Researcher: The target is an LXG domain-containing protein from Bacillaceae, possibly just one domain of it, and the binder is a 73-residue minibinder.

Target sequence: MANTIKQYGHALQLAGGNLVYISNKIYPQFADNGLIINPEQYYIDLKNAVNVAQTSVLCLENTIPPSFLVIEHTQLVSSFQGILNCLNNVFNTDSMDHLFELNEIELEKDFSSLKRIQEDLNQTTLKVMEKIRLQSSR

Starting binder: NKGKKILKEFFEYLKENDDDYDEEDEEFLEKVEKDELTIDELIKFFKRIRKRGDKGTPILIFIVWSLLGELLS

Where is the site?

Modeller: On the target's helices, mainly along Ile5 to Ser23 and Gln118 to Arg133, facing the binder's third and fourth helices. Every structure and binding outcome here is computed, and none is measured. Replaced residues are the binder's, and those they touch are the target's. Each trial is compared with the incumbent, the best design so far.

Researcher: The first trial pairs I43T with F62L. Ile43 touches Met129, Glu130 and Arg133; Phe62 covers Gly16, Gly17 and Val20. Is affinity predicted to rise or fall?

Modeller: To fall sharply. Thr43 reaches only Met129, Leu62 misses Gly17, and binder Lys47 loses its salt bridge to target Glu130. Both smaller side chains probably leave surface uncovered.

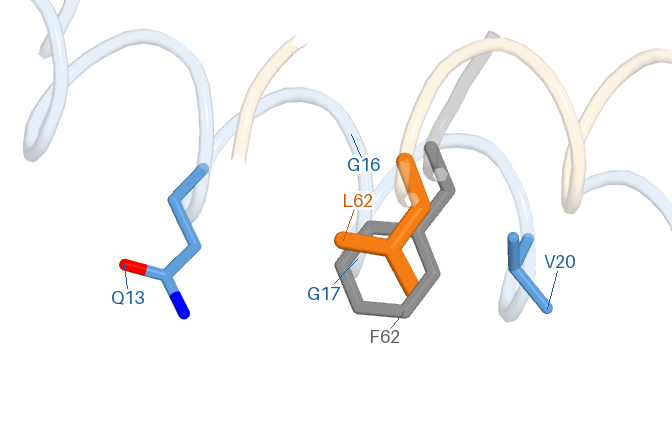
F62L beside target Gly16, Gly17 and Val20, with the old side chain gray, the new one orange and target residues blue. Throughout, dashed lines are the polar contacts of just the one model drawn; the text counts only contacts that most of the models share.

Researcher: Are F62Q and S73N expected to enhance or reduce affinity? Phe62 lies over that glycine patch, and Ser73 grazes Lys6 and His10.

Modeller: They are expected to enhance it, so this becomes the incumbent. Gln62 keeps phenylalanine's partners, and Asn73 hydrogen-bonds to Lys6, a plausible source of the gain. Binder Lys47 again loses its salt bridge, which therefore seems dispensable.

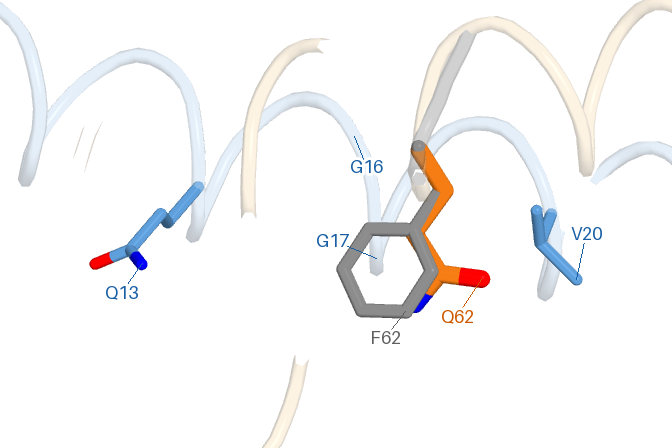
F62Q near target Gly16, Gly17 and Val20.

Researcher: Pro58 rests on Leu19, Val20, Ser23 and Gln118, and Gln62 on the glycine patch. True or false: P58K with Q62M boosts predicted affinity.

Modeller: False; it drops. Lys58 only brushes Val20, Ser23 and Tyr27, and Met62 misses Gly17. A flexible, charged lysine may settle poorly where compact proline fits.

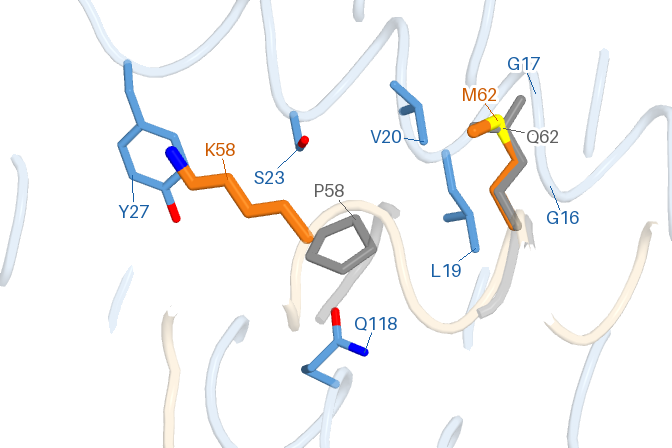
P58K and Q62M with target Gly16, Gly17, Val20 and Ser23.

Researcher: Would I39T with P58T likely compromise the hold? Ile39 contacts Met129 and Arg133, and Pro58 sits against Leu19, Val20, Ser23 and Gln118.

Modeller: Yes, severely, in the prediction. Thr58 keeps those partners and hydrogen-bonds to Gln118, but Thr39 loses Met129. I suspect that lost hydrophobic contact, though neither replacement is isolated.

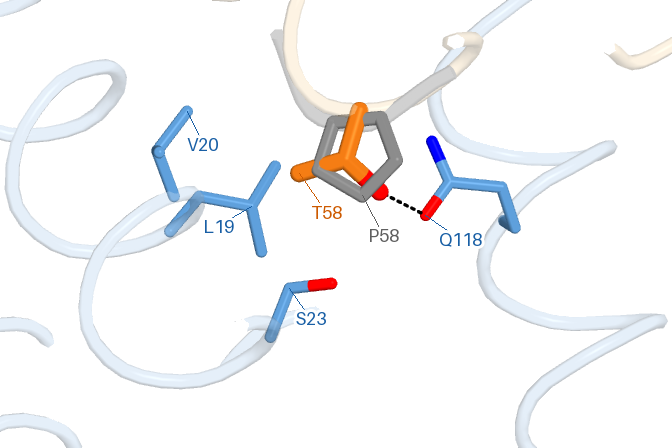
P58T among target Leu19, Val20, Ser23 and Gln118.

Researcher: Next come I39V, at that same position, and K47D, where lysine leans on Leu126. Should binding be kept, gained or lost?

Modeller: Likely kept, and the incumbent stays. Val39 retains Met129 and Arg133, while Asp47 scarcely reaches Leu126. Valine is shaped like threonine but nonpolar, suggesting that position 39 prefers hydrocarbon.

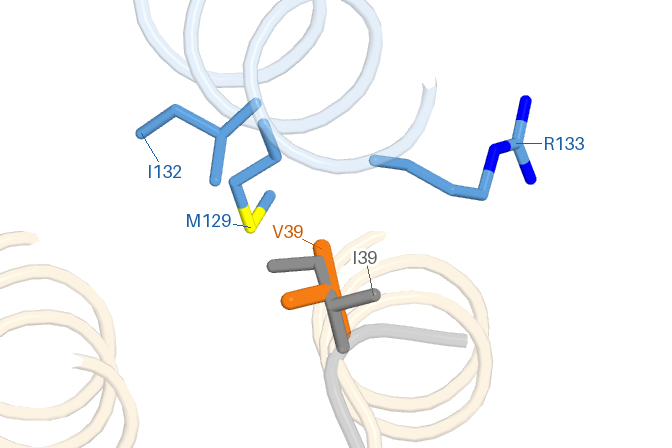
I39V beside target Met129 and Arg133.

Researcher: Thr57 touches Gln118, and Asn73 hydrogen-bonds to Lys6. Does the T57S, N73D variant gain or lose affinity?

Modeller: It gains predicted affinity and becomes the incumbent. Ser57 still touches Gln118, and Asp73 forms a salt bridge with Lys6. Pairing opposite charges may help, although Ser57 could share the credit.

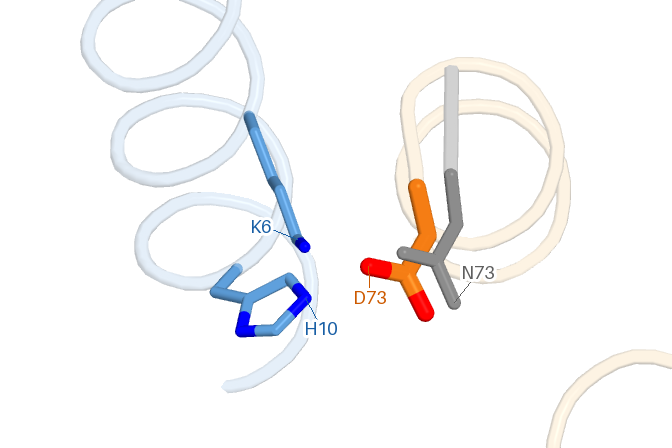
N73D near target Lys6 and His10.

Researcher: Leu42 meets Met129, and Ile59 meets Val20. Are L42F and I59F expected to be enhancing or reducing?

Modeller: Strongly reducing, by prediction. Neither ring finds a new partner, and binder Ile39 loses target Met129. The extra bulk may disturb how the helices sit.

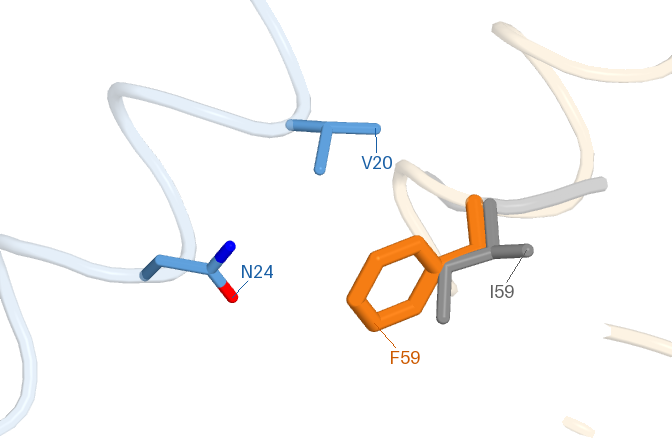
I59F near target Val20 and Asn24.

Researcher: Arg50 forms a salt bridge with Glu119 and touches Asn122. Trp65 lies among Leu12, Ala15, Gly16, Leu76, Phe80 and Leu121, hydrogen-bonding to Thr125. True or false: R50E with W65R raises affinity.

Modeller: False; the prediction is far worse, with no reliable placement of the binder. Plausibly, Glu50 repels Glu119 and Arg65 brings charge into a greasy pocket.

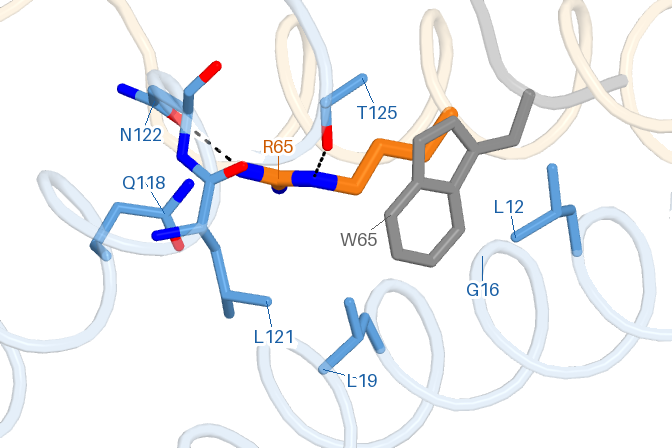
W65R with target Leu12, Gly16, Leu121 and Thr125.

Researcher: Would I39M with W65I weaken the hold? Ile39 now touches Met129, Ile132 and Arg133, and Trp65 fills that pocket.

Modeller: Yes, a large loss is predicted. Met39 loses Met129, while Ile65 touches only Leu12 and cannot hydrogen-bond to Thr125. Being hydrophobic is apparently insufficient without the shape to fit.

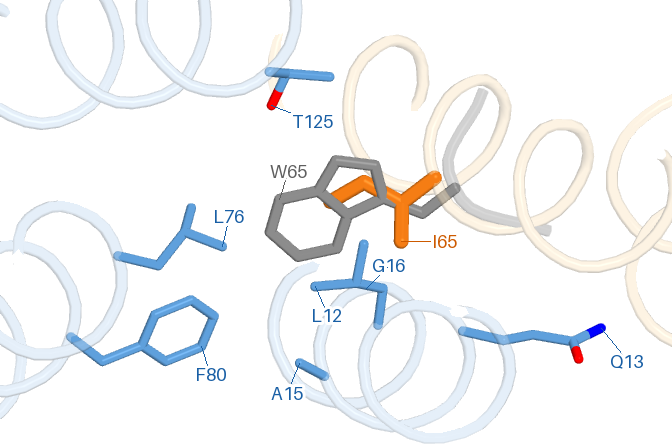
W65I facing target Leu12, Leu76, Phe80 and Thr125.

Researcher: What is expected of L42P with R50E? Leu42 contacts Met129, and Arg50 contacts Glu119 and Asn122.

Modeller: Likely a heavy loss of binding. Pro42 hardly reaches Met129, and Glu50 hydrogen-bonds to Asn122 but gives up the salt bridge. Proline probably distorts the third helix, and the reversed charge may add to the cost.

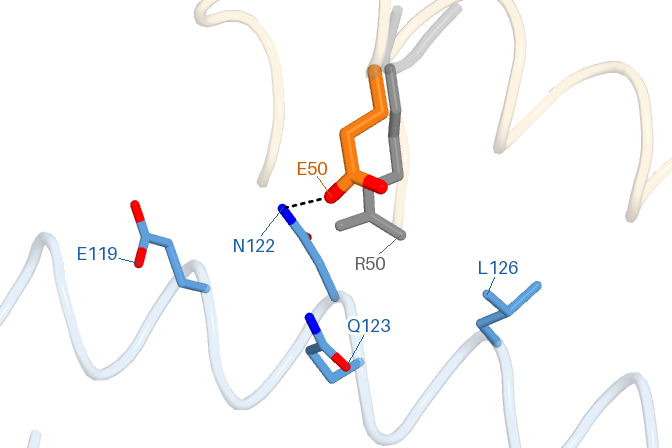
R50E near target Glu119 and Asn122.

Researcher: Asp18 has no lasting target contact, and Gly69 just grazes Gly9. Does D18T with G69N gain or lose affinity?

Modeller: It is predicted to gain, and takes over as incumbent. Thr18 stays off the interface. Asn69 lies against Gly9, His10 and Gln13, hydrogen-bonding to Lys6, Gln13 and the His10 backbone. An amide both donates and accepts hydrogen bonds, so it likely suits this polar patch.

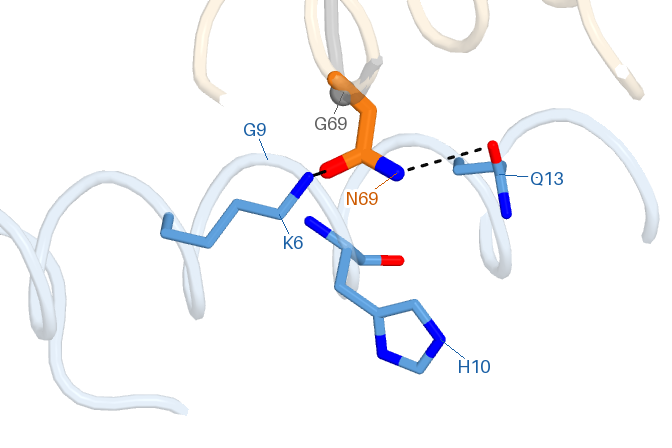
G69N among target Lys6, Gly9, His10 and Gln13.

Researcher: Are R50S and W65L expected to enhance or reduce affinity? Arg50 pairs with Glu119, and Trp65 occupies the pocket beside Leu12.

Modeller: Expected to do neither, so the incumbent stays. Ser50 loses steady contact, and Leu65 touches just Leu12 and Thr125. Gains elsewhere may compensate: binder Ile39, Lys47 and Ile61 pick up target Ile132, Glu130 and Leu121, respectively. Neither original residue looks indispensable in this incumbent.

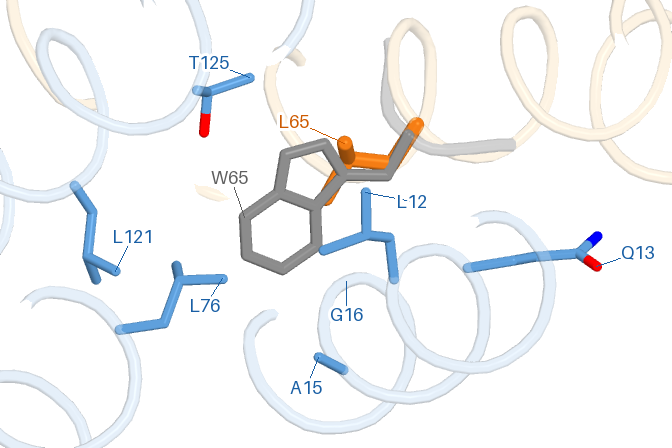
W65L near target Leu12, Leu121 and Thr125.

Researcher: Phe46 spans Asn122, Thr125, Leu126 and Met129; Ile61 touches Leu19 and Asn122. True or false: F46T with I61V boosts affinity.

Modeller: False; predicted affinity goes down. Thr46 keeps only Leu126 and Met129, and Val61 only Leu19. Shortening both probably leaves a gap around Asn122.

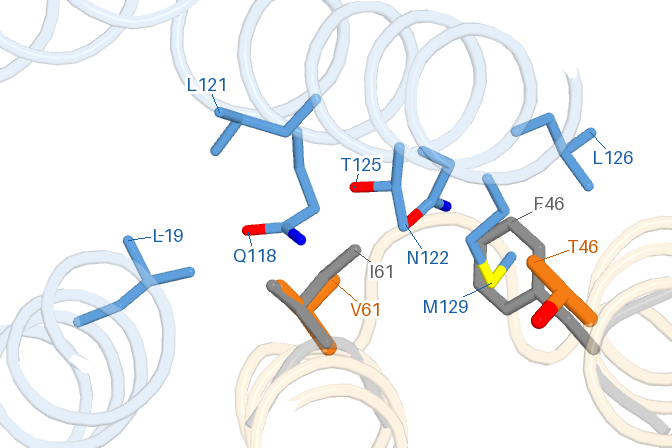
F46T and I61V with target Leu19, Asn122, Leu126 and Met129.

Researcher: Would I39Y with R50L compromise the hold? Ile39 contacts Met129 and Arg133, and Arg50 contacts Glu119 and Asn122.

Modeller: Yes, it is predicted to loosen. Tyr39 adds Ile132 and a hydrogen bond to the Met129 backbone, but Leu50 keeps only Asn122, and binder Ile43 loses target Glu130. Since the R50S variant copes without the salt bridge, these contacts leave the cause unclear.

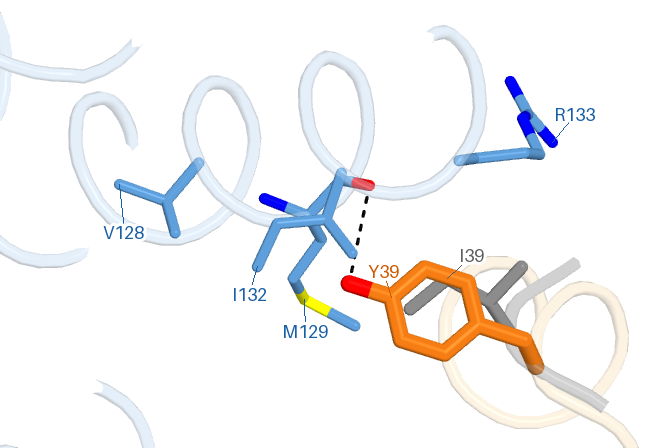
I39Y beside target Met129, Ile132 and Arg133.

Researcher: Asp25 has no steady target partner, and Asp73 pairs with Lys6. Should D25I with D73N keep, gain or lose binding?

Modeller: Likely a major loss, with no dependable bound arrangement. An earlier incumbent carries Asn73, so I suspect Ile25 unsettles the binder's second helix, but contacts cannot confirm that.

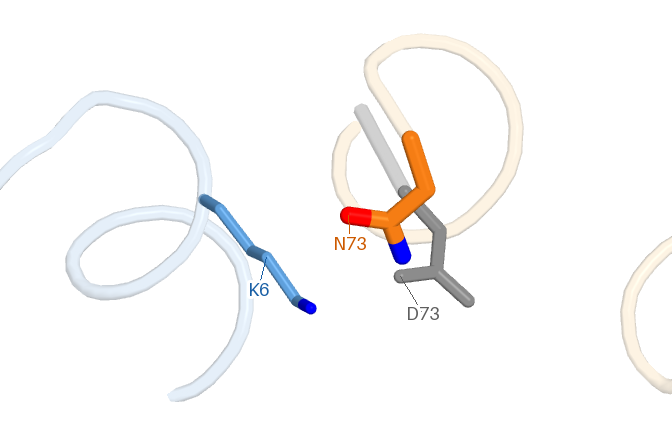
D73N beside target Lys6.

Researcher: Ser57 now only skims Gln118, while Pro58 rests on Leu19, Val20 and Ser23. Does S57G with P58Q gain or lose affinity?

Modeller: Neither; predicted affinity is roughly conserved, and the incumbent stays. Gly57 still skims Gln118, and Gln58 keeps proline's partners while hydrogen-bonding to Gln118. Binder Asp54 approaches the like-charged target Glu119, perhaps offsetting any benefit.

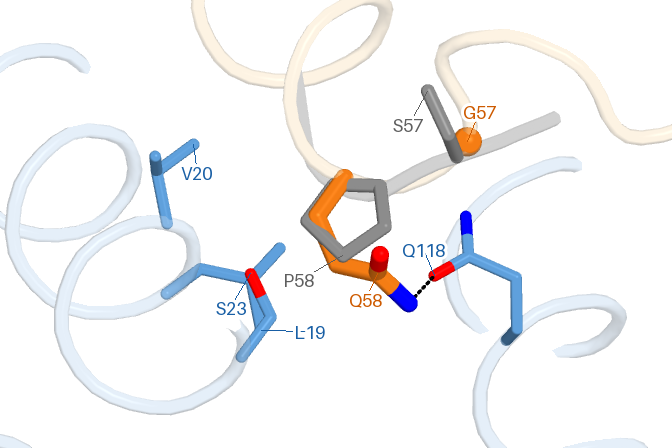
P58Q and S57G with target Leu19, Val20, Ser23 and Gln118.

Researcher: Ile61 touches Leu19 and Asn122, and Leu68 touches Ile132. Are I61F and L68W expected to be enhancing or reducing?

Modeller: Expected to be sharply reducing. Phe61 reaches Ala15, Gly16, Leu19 and Leu121, while Trp68 stays on Ile132. However, binder Trp65 shifts, and binder Ile39 and Arg50 lose their links to target Met129 and Glu119. The rings may crowd the interface.

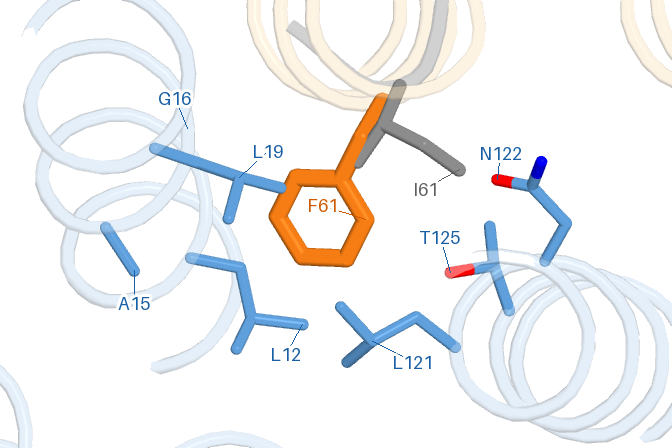
I61F among target Ala15, Gly16, Leu19 and Leu121.

Researcher: Ile43 contacts Met129, Glu130 and Arg133, and Trp65 fills the Leu12 pocket. True or false: I43S with W65V raises affinity.

Modeller: False; it is predicted to fare far worse, and the binder's position becomes uncertain. Shrinking hydrophobic side chains on both helices probably removes too much packing.

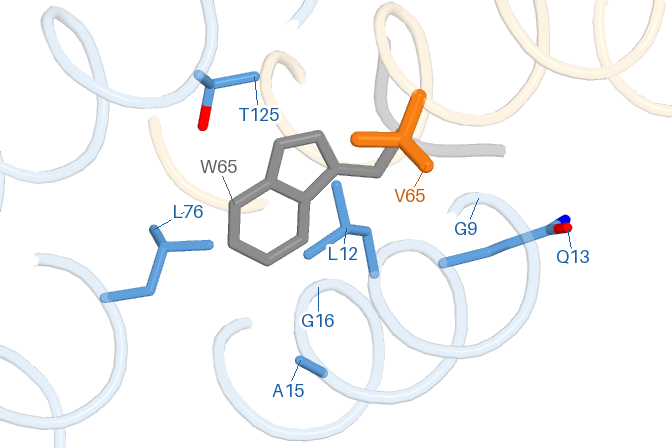
W65V facing target Leu12, Ala15, Leu76 and Thr125.

Researcher: Would G56A with D73S compromise the hold? Gly56 brushes Gln118 and Asn122, and Asp73 forms its salt bridge with Lys6.

Modeller: Unlikely; the predicted hold stays about level, and the incumbent remains. Neither new residue makes lasting contact. The salt bridge seems optional here, perhaps because binder Asn69 also engages target Lys6.

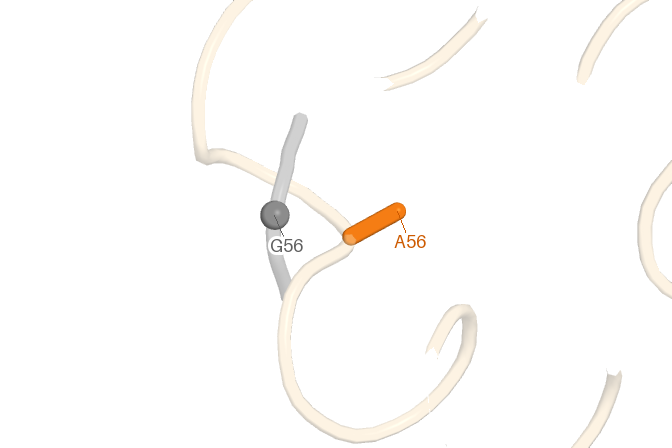
G56A, with the old binder laid onto the new pose and no target residue close enough to draw.

Researcher: Which design is best overall?

Modeller: The incumbent carrying D18T, T57S, F62Q, G69N and S73D, the last reached by way of asparagine. It is predicted to bind far better than the start, with a confidently modelled interface.

Final binder: NKGKKILKEFFEYLKENTDDYDEEDEEFLEKVEKDELTIDELIKFFKRIRKRGDKGSPILIQIVWSLLNELLD

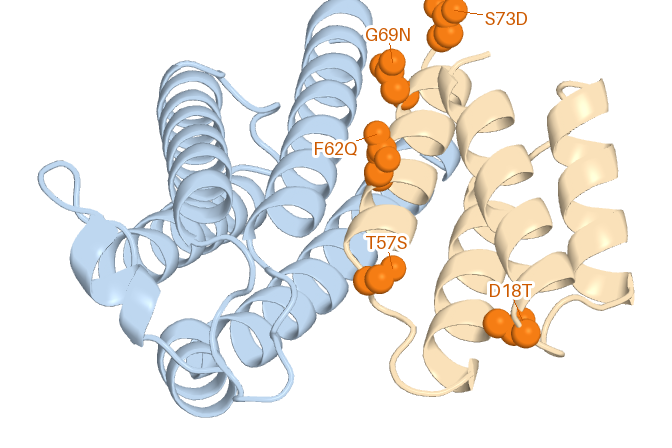
The final complex, with the target pale blue, the binder pale orange and side chains differing from the start as orange spheres.

Researcher: What does this target want from a binder?

Modeller: The predictions favor a snug hydrophobic face with polar edges, though paired replacements make individual credit uncertain. Around target Met129, they favor binder isoleucine or valine at 39, Leu42, Ile43 and the broad ring of Phe46. On the fourth helix, Ile59 and Ile61 suit target Val20 and Leu19, and Leu68 suits target Ile132. Binder Trp65 fills the target's Leu12 pocket most fully, with leucine tolerated in one combination.

Binder position 58 accepts proline or glutamine, and Gln62 covers the target's glycine patch. Near target Lys6 and Gln13, the predictions favor the hydrogen bonds of binder Asn69. Binder Asp73 and Arg50 supply complementary charges, but each appears replaceable.

They disfavor small polar residues at binder positions 39, 43 and 46, proline at 42, glutamate at 50, and arginine, isoleucine or valine at 65. Added aromatic bulk at 42, 59, 61 and 68 also accompanies large predicted losses, even when it makes more contacts.